# Editing a nanobody against a fungal Pop8-like protein

The target is the ribonucleases P/MRP subunit Pop8-like domain-containing protein from Agaricomycetes.

Target sequence, possibly a single domain: MQALKSSYHYIRFSVTPASLDGLTIRKTIQDALLQSFGLVSANIYMDVLWLAEDGSEVVVRVGESDVSKIMVAAATSTSSPRLSVVKESPFLPSLLQGNS

Starting nanobody (VHH): QVQLVESGGGLVQPGGSLRLSCAASGFDRGTYEELYMGWFRQAPGQGLEAVAAISISSGSIYYADSVKGRFTISRDNSKNTLYLQMNSLRAEDTAVYYCAAIAVPRDQEYNLKIYWGQGTLVTVSS

Co-folded model of the target and the binder:
């Protein structure tokens, strides 16, 4: 093991219906985590790095160990907006491709 | 401000080699929590593809599966020039290649910034 390795992971979600408000995205994910995994998981670190101008996509940064929880919570959430995983990666530039 | 200037593109035969360079300037390291530099490409009628990138913060390197073993990304020890060594070139490598810097500023909401060069054309043809 290297002495230092990345502790972050990045998820690109599609957002339906579109949302231009990062607080709405953050709250949606927190509520989904609460519903699926309880209160401690609702406070998992997550940072919204980027929102598309049309509100149709978002990129979030999370801890490496929490990726699975966040993806499961988004996939099982019934609230709006719906967040569907387009791609995830420990390496941010690989998410910035123009196709999915 | 931030500037990225690519060079080294051109016409080359299949199996040939090219070396792309990207001179970067205008970065204030104290402003960014994370910084990556890399190469993206776009062939006519296709979407943008991430080819190779390096994390300035950690030194980690990414390659697209289509270029692994043939392309090598590297940086000058001065940290202001990024290179892409492209060996065993194929017709499908024909594209405009863009240098990019991908930065996460430490103090802003929705804070991802992407800086692009103007692109350099690589044509692989008999």
């Amino acid at each position: 093991m290297q002495a230092l390795k990345s502790s972050y992971h990045y998820i690109r979600f599609s957002v339906t219906p579109a949302s231009l408000d990062g607080l709405t995205i953050r709250k949606t994910i927190q509520d989904a985590l609460l519903q699926s995994f309880g209160l401690v998981s609702a406070n998992i670190y997550m940072d919204v790095l980027w929102l598309a101008e049309d509100g149709s996509e978002v990129v979030v940064r999370v801890g490496e160990s929490d990726v699975s929880k966040i993806m499961v919570a988004a996939a099982t959430s019934t609230s709006s907006p719906r967040l569907s995983v387009v791609k995830e990666s420990p390496f941010l530039p690989s998410l910035l491709q123009g196709n999915s | 401000q931030v500037q990225l200037v690519e060079s080294g593109g051109g016409l080359v035969q299949p199996g040939g080699s090219l070396r792309l360079s990207c001179a970067a300037s205008g970065f204030d390291r104290g402003t960014y929590e994370e910084l990556y530099m890399g190469w993206f490409r776009q062939a006519p009628g296709q979407g943008l593809e991430a080819v190779a990138a390096i994390s300035i913060s950690s030194g980690s390197i990414y390659y697209a599966d289509s270029v692994k073993g043939r392309f090598t990304i590297s940086r000058d020890n001065s940290k202001n020039t990024l290179y892409l060594q492209m060996n065993s070139l194929r017709a499908e490598d024909t594209a405009v290649y863009y240098c990019a810097a991908i930065a996460v500023p430490r103090d802003q909401e929705y804070n991802l910034k992407i800086y692009w060069g103007q692109g350099t054309l690589v044509t692989v043809s008999s």

Residues are numbered sequentially along each chain, not by an antibody scheme.

The target offers a hydrophobic patch (F91, L92, P93 and L96), which the binder covers with its CDR loops and framework. The binder's CDR3 also pairs with a target strand running from V48 to L51, while acidic CDR1 residues meet target Y10 and R61.

All structures and outcomes here come from comparing computer predictions, and none is measured. Each variant is built on the working design, the best so far, and only edits that improve on it are kept.

## 1. Y110M

In CDR3, Y110 rests on target G22 and V48 and hydrogen-bonds to the G22 backbone. Introduced into the binder, Y110M gives a predicted affinity that is conserved. Methionine lies along target V48, L49 and L51 and pairs its backbone with V48, which may offset the lost G22 contacts.

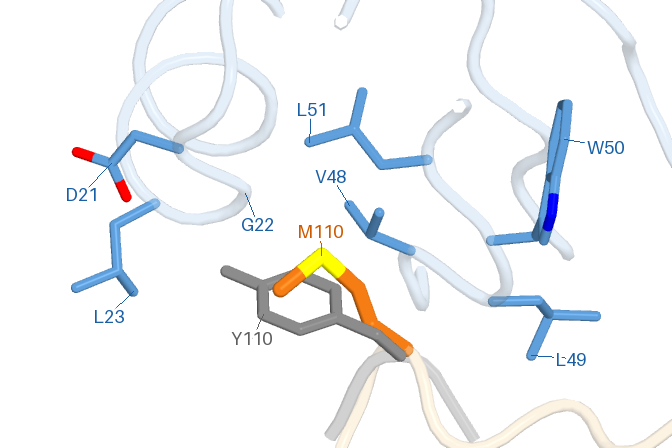
Y110M near target G22, V48, L49 and L51, with the old side chain gray, the new one orange and target residues blue. In every panel, a dashed line is a polar contact in that particular model; the text goes by what most predictions agree on, which may be fewer bonds.

## 2. Y36F

In CDR1, Y36 hydrogen-bonds to target Y10 and covers F91, L92 and P93. Swapping in Y36F should leave the nanobody an equally good binder. Phenylalanine loses the hydrogen bond but still touches these residues, suggesting that the ring matters more than the hydroxyl.

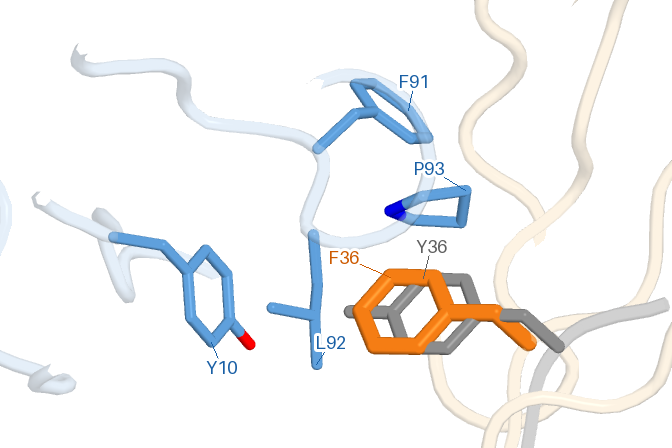
Y36F beside target Y10, F91, L92 and P93.

## 3. I54K, S60Y and N111Y

Binder I54 and S60 graze target F91, and binder N111 pairs backbones with target L49. If tested, this variant should come out behind the working design. Y60 now leans on target F91 and the backbone pairing survives, so the contacts do not explain the loss.

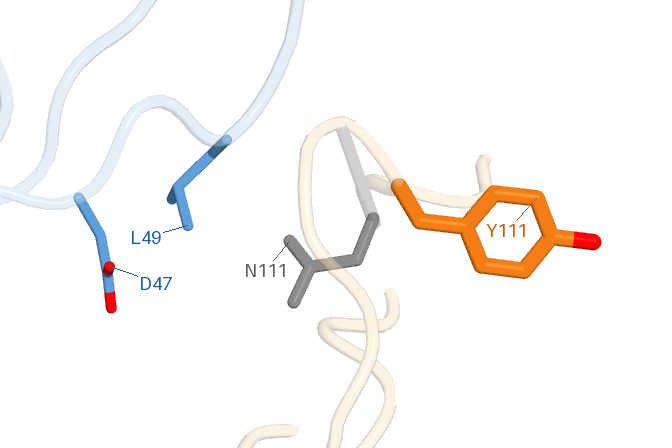
N111Y beside target D47 and L49.

## 4. Y36R

Binder Y36 bridges target Y10 and the hydrophobic patch. Relative to the working design, Y36R is predicted to strongly disfavor complex formation. No reliable binding geometry emerges, plausibly because burying a charge against nonpolar residues is costly.

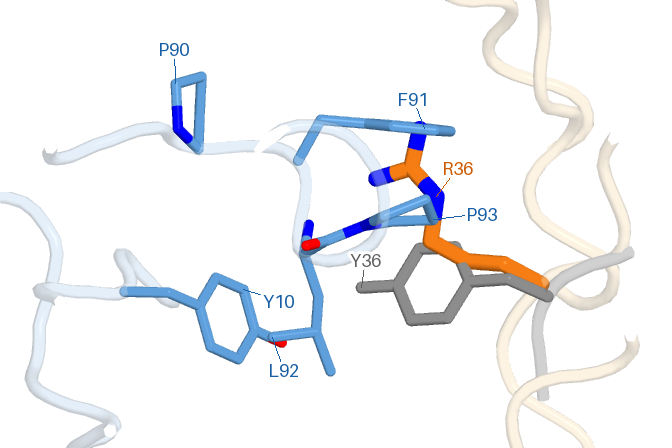
Y36R, laid onto the earlier design's pose, near target Y10, F91, L92 and P93.

## 5. E34Q

Binder E34 hydrogen-bonds to target Y10 and forms a salt bridge with R61. With E34Q, predicted binding holds steady. Glutamine hydrogen-bonds to both partners, so a neutral polar group seems sufficient here.

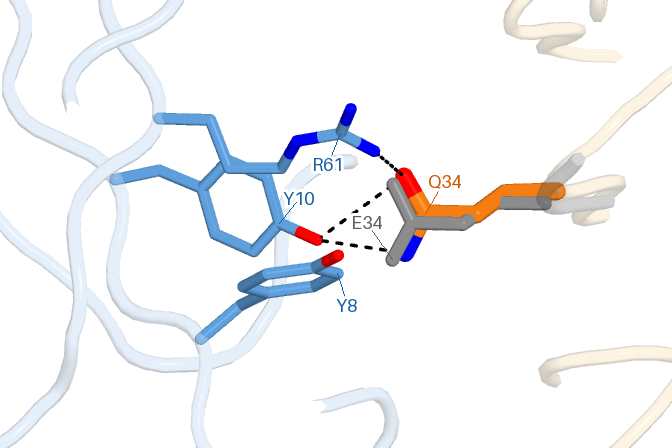
E34Q beside target Y8, Y10 and R61.

## 6. I54F, S60I and L112V

Binder I54 and S60 skim target F91, while binder L112 pairs backbones with target L49 and nestles against L49 and W50. Introduced together, these edits compromise the predicted affinity. The binder's placement is uncertain. Shorter valine might cover the strand less well, but either CDR2 edit could be responsible.

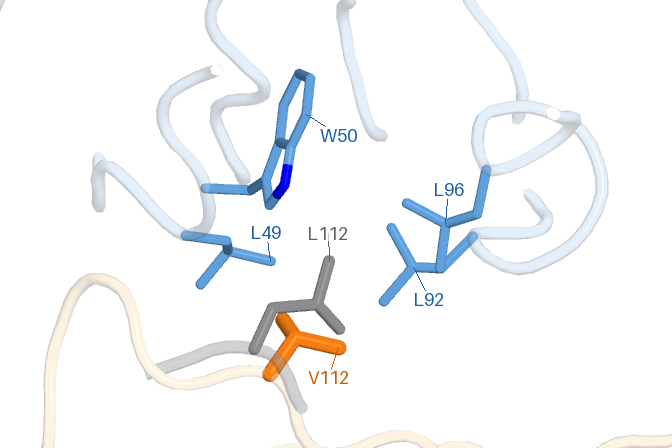
L112V near target L49, W50, L92 and L96.

## 7. I61T, Q108R and N111P

In the binder, I61 brushes target F91, Q108 has no lasting partner, and N111 bonds to the target L49 backbone. Swapping in these edits is expected to leave an equally good binder. Proline, which has no amide hydrogen, gives up that bond and rests against L49, while binder V104 loses its hold there. These effects may cancel.

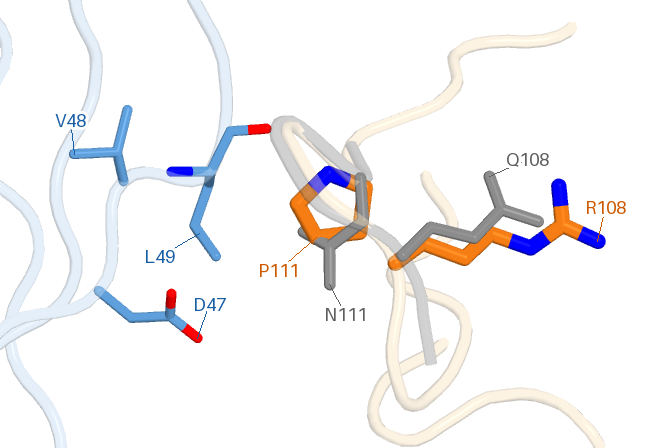
N111P and Q108R with target D47, V48 and L49.

## 8. E33G, N111Y and L112F

Binder E33 forms a salt bridge with target R61, and binder N111 and L112 grip the target strand at L49. If tested, the variant should fall far behind the working design. The complex cannot be modelled with confidence. Glycine cannot make the salt bridge, and the new rings may crowd the strand, but these causes cannot be separated.

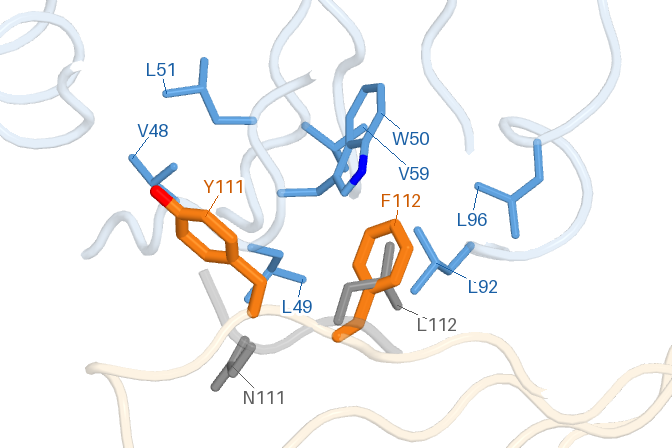
L112F and N111Y near target L49, W50, L92 and L96.

## 9. Y110L

Binder Y110 contacts target G22 and V48. In the prediction, Y110L seems to leave complex formation unaffected. Leucine pairs backbones with target V48 and touches W50 and L51. As with methionine, nonpolar contact along the strand appears to substitute for the tyrosine's interactions.

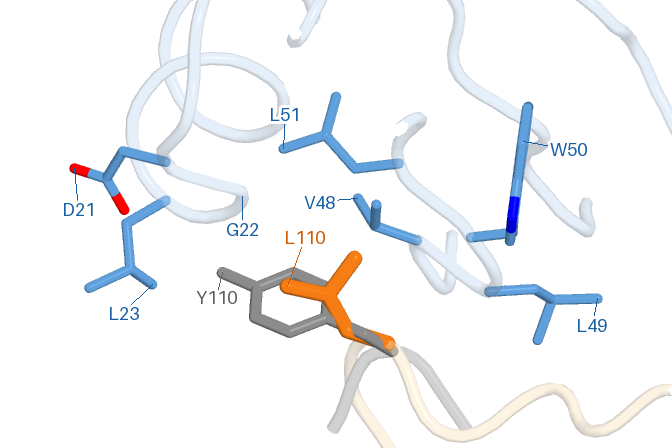
Y110L near target G22, V48, W50 and L51.

## 10. Y36W

Binder Y36 sits on target F91, L92 and P93 and hydrogen-bonds to Y10. With Y36W, predicted binding improves, and the edit joins the working design. Tryptophan drops the hydrogen bond but keeps the patch, and binder E34 settles against target Y10. The broader ring probably buries more nonpolar surface, outweighing a new approach between the like charges of binder E33 and target D47.

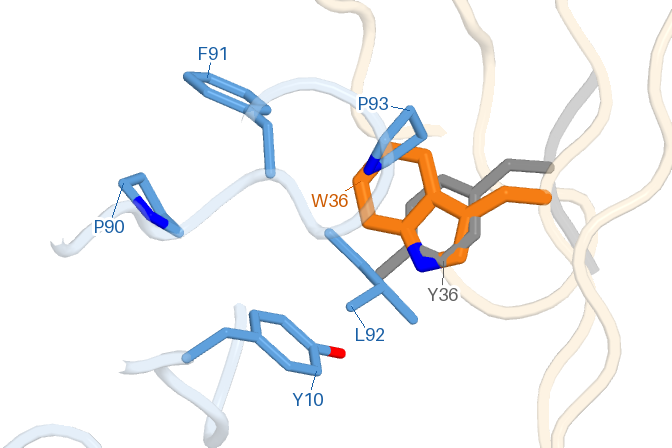
Y36W beside target Y10, F91, L92 and P93.

## 11. E33D, W36Y and I114V

In the binder, E33 pairs with target R61 near D47, W36 covers the patch, and I114 touches target L96. Introduced together, the edits give a lower predicted affinity. D33 keeps the salt bridge and Y36 regains its bond to target Y10, but V114 hardly reaches L96. Smaller side chains over the patch are a likely cause, though no edit is isolated.

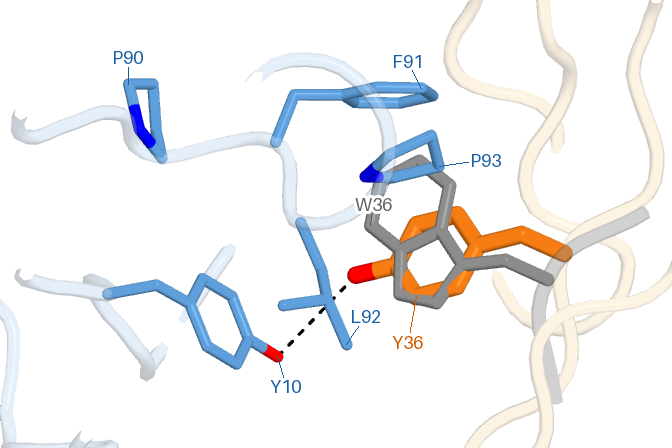
W36Y beside target Y10, F91, L92 and P93.

## 12. I102V

In CDR3, I102 presses on target L92, P93 and L96. Swapping in I102V should leave the nanobody binding just as well. Valine reaches the same residues, so the extra carbon seems dispensable.

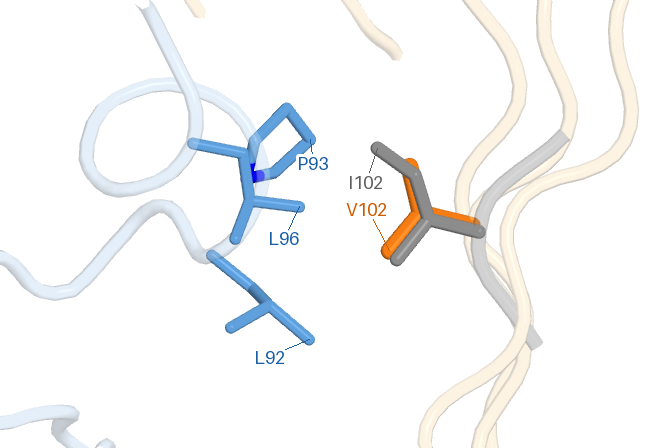
I102V against target L92, P93 and L96.

## 13. E34Y, W36Y and Y110Q

In the binder, E34 engages target Y10 and R61, W36 covers the patch, and Y110 now contacts target G22, L23 and V48. If tested, this variant should trail the working design by a wide margin. It yields no trustworthy structure. Undoing the tryptophan gain probably contributes, and a bulky Y34 or polar Q110 may add to the cost.

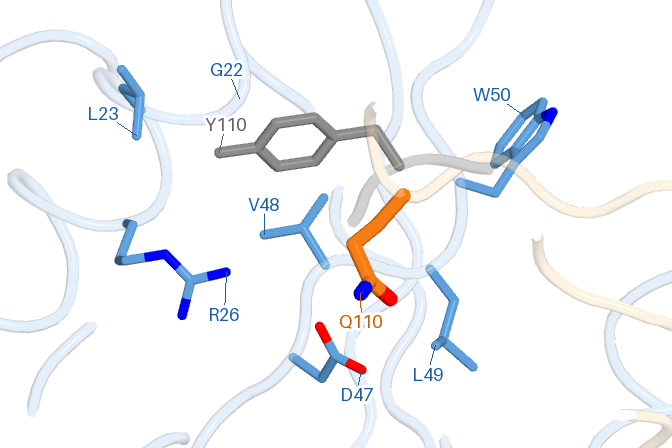
Y110Q near target G22, L23 and V48.

## 14. E33R, W36M and S57A

In the binder, E33 pairs with target R61, W36 lies on the patch, and S57 makes no consistent contact. Relative to the working design, these edits are predicted to greatly disfavor complex formation. With no dependable structure, the reasons are tentative: arginine could repel target R61, and methionine lacks a flat ring to cover the patch.

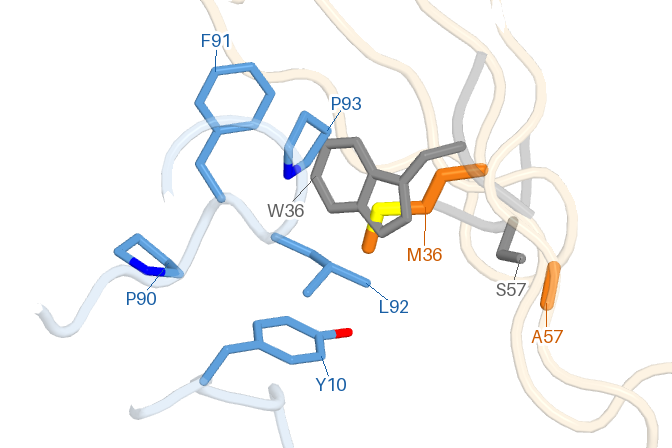
W36M and S57A with target Y10, F91, L92 and P93.

## 15. E33D, V104L and N111P

Binder E33 lies near target D47 while bridging to R61, and binder V104 and N111 both contact target L49. With these edits, predicted binding improves, and all three enter the working design.

Shorter D33 keeps the salt bridge without approaching D47, L104 spans target L49 and L92, and P111 rests on L49. Less repulsion and fuller packing between strand and patch may both help, but no single edit can claim the gain.

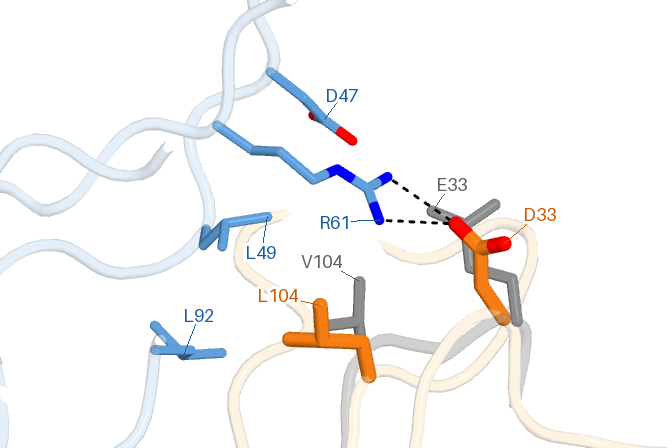
V104L and E33D near target D47, L49, R61 and L92.

## 16. T31I, W36Y and L104V

In the binder, T31 has no stable target contact, W36 covers the patch, and L104 touches target L49 and L92. Introduced together, the edits compromise the computed affinity. I31 finds no partner, Y36 stays on the patch, and V104 only grazes the target. The loss again fits a preference for bulk over this nonpolar surface.

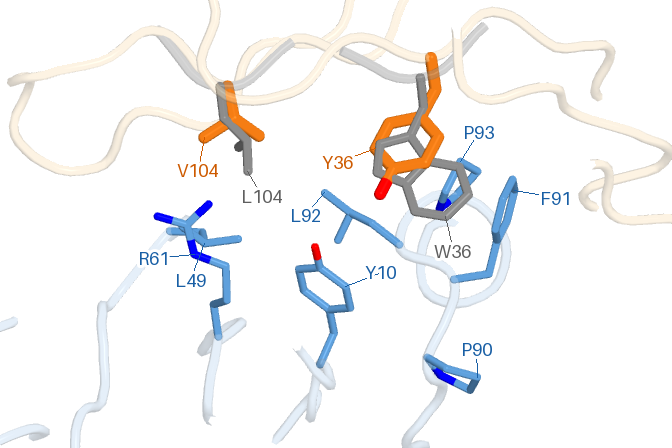
W36Y and L104V near target L49, F91, L92 and P93.

## 17. S58D, P111Y and I114W

In the binder, S58 brushes target K5 and S6, P111 rests on target L49, and I114 on target L96. Swapping in these edits is predicted to leave a much weaker binder. D58 gains no salt bridge and W114 still touches L96, while Y111 scarcely reaches L49 and binder L104 loses target L92. The large rings may disturb the fit of CDR3.

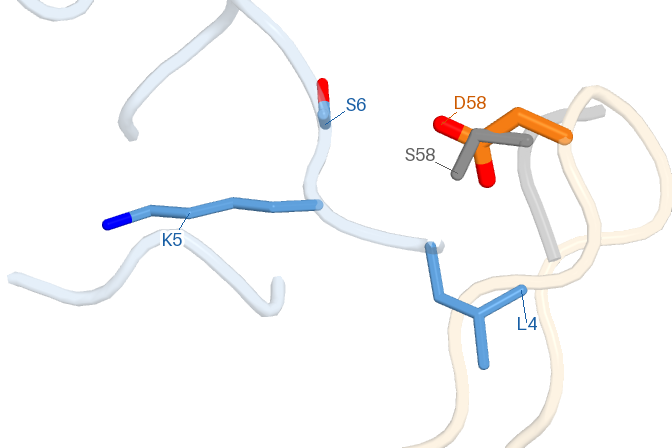
S58D near target L4, K5 and S6.

## The resulting design

The best design is variant 15, which carries E33D, Y36W, V104L and N111P. It is predicted to bind far better than the starting nanobody, with moderate confidence in the modelled interface.

Final sequence: QVQLVESGGGLVQPGGSLRLSCAASGFDRGTYDELWMGWFRQAPGQGLEAVAAISISSGSIYYADSVKGRFTISRDNSKNTLYLQMNSLRAEDTAVYYCAAIALPRDQEYPLKIYWGQGTLVTVSS

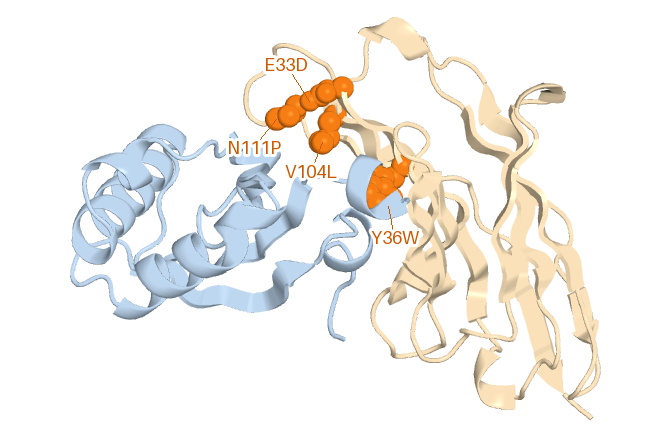
The whole final complex, with the target pale blue, the binder pale orange and side chains changed from the start as orange spheres.

## What this target wants

The predictions favor a large aromatic at binder position 36, over target F91, L92 and P93. Tryptophan does best, and the hydrogen bond to Y10 is dispensable. Binder F40, Y62, I102 and I114 complete the cover of this patch, with valine tolerated at 102.

Along the target strand, they favor keeping binder L112 and its backbone pairing, with L104 and P111 supported as part of a combination. Binder position 110 accepts tyrosine, methionine or leucine. Facing target R61, the favored arrangement is an acid at binder position 33 and glutamate or glutamine at 34.

The predictions argue most directly against arginine at 36. Tyrosine at 111, loss of the acid at 33, and the replacements tried at 112 and 114 also deserve caution, although each appears only alongside other edits.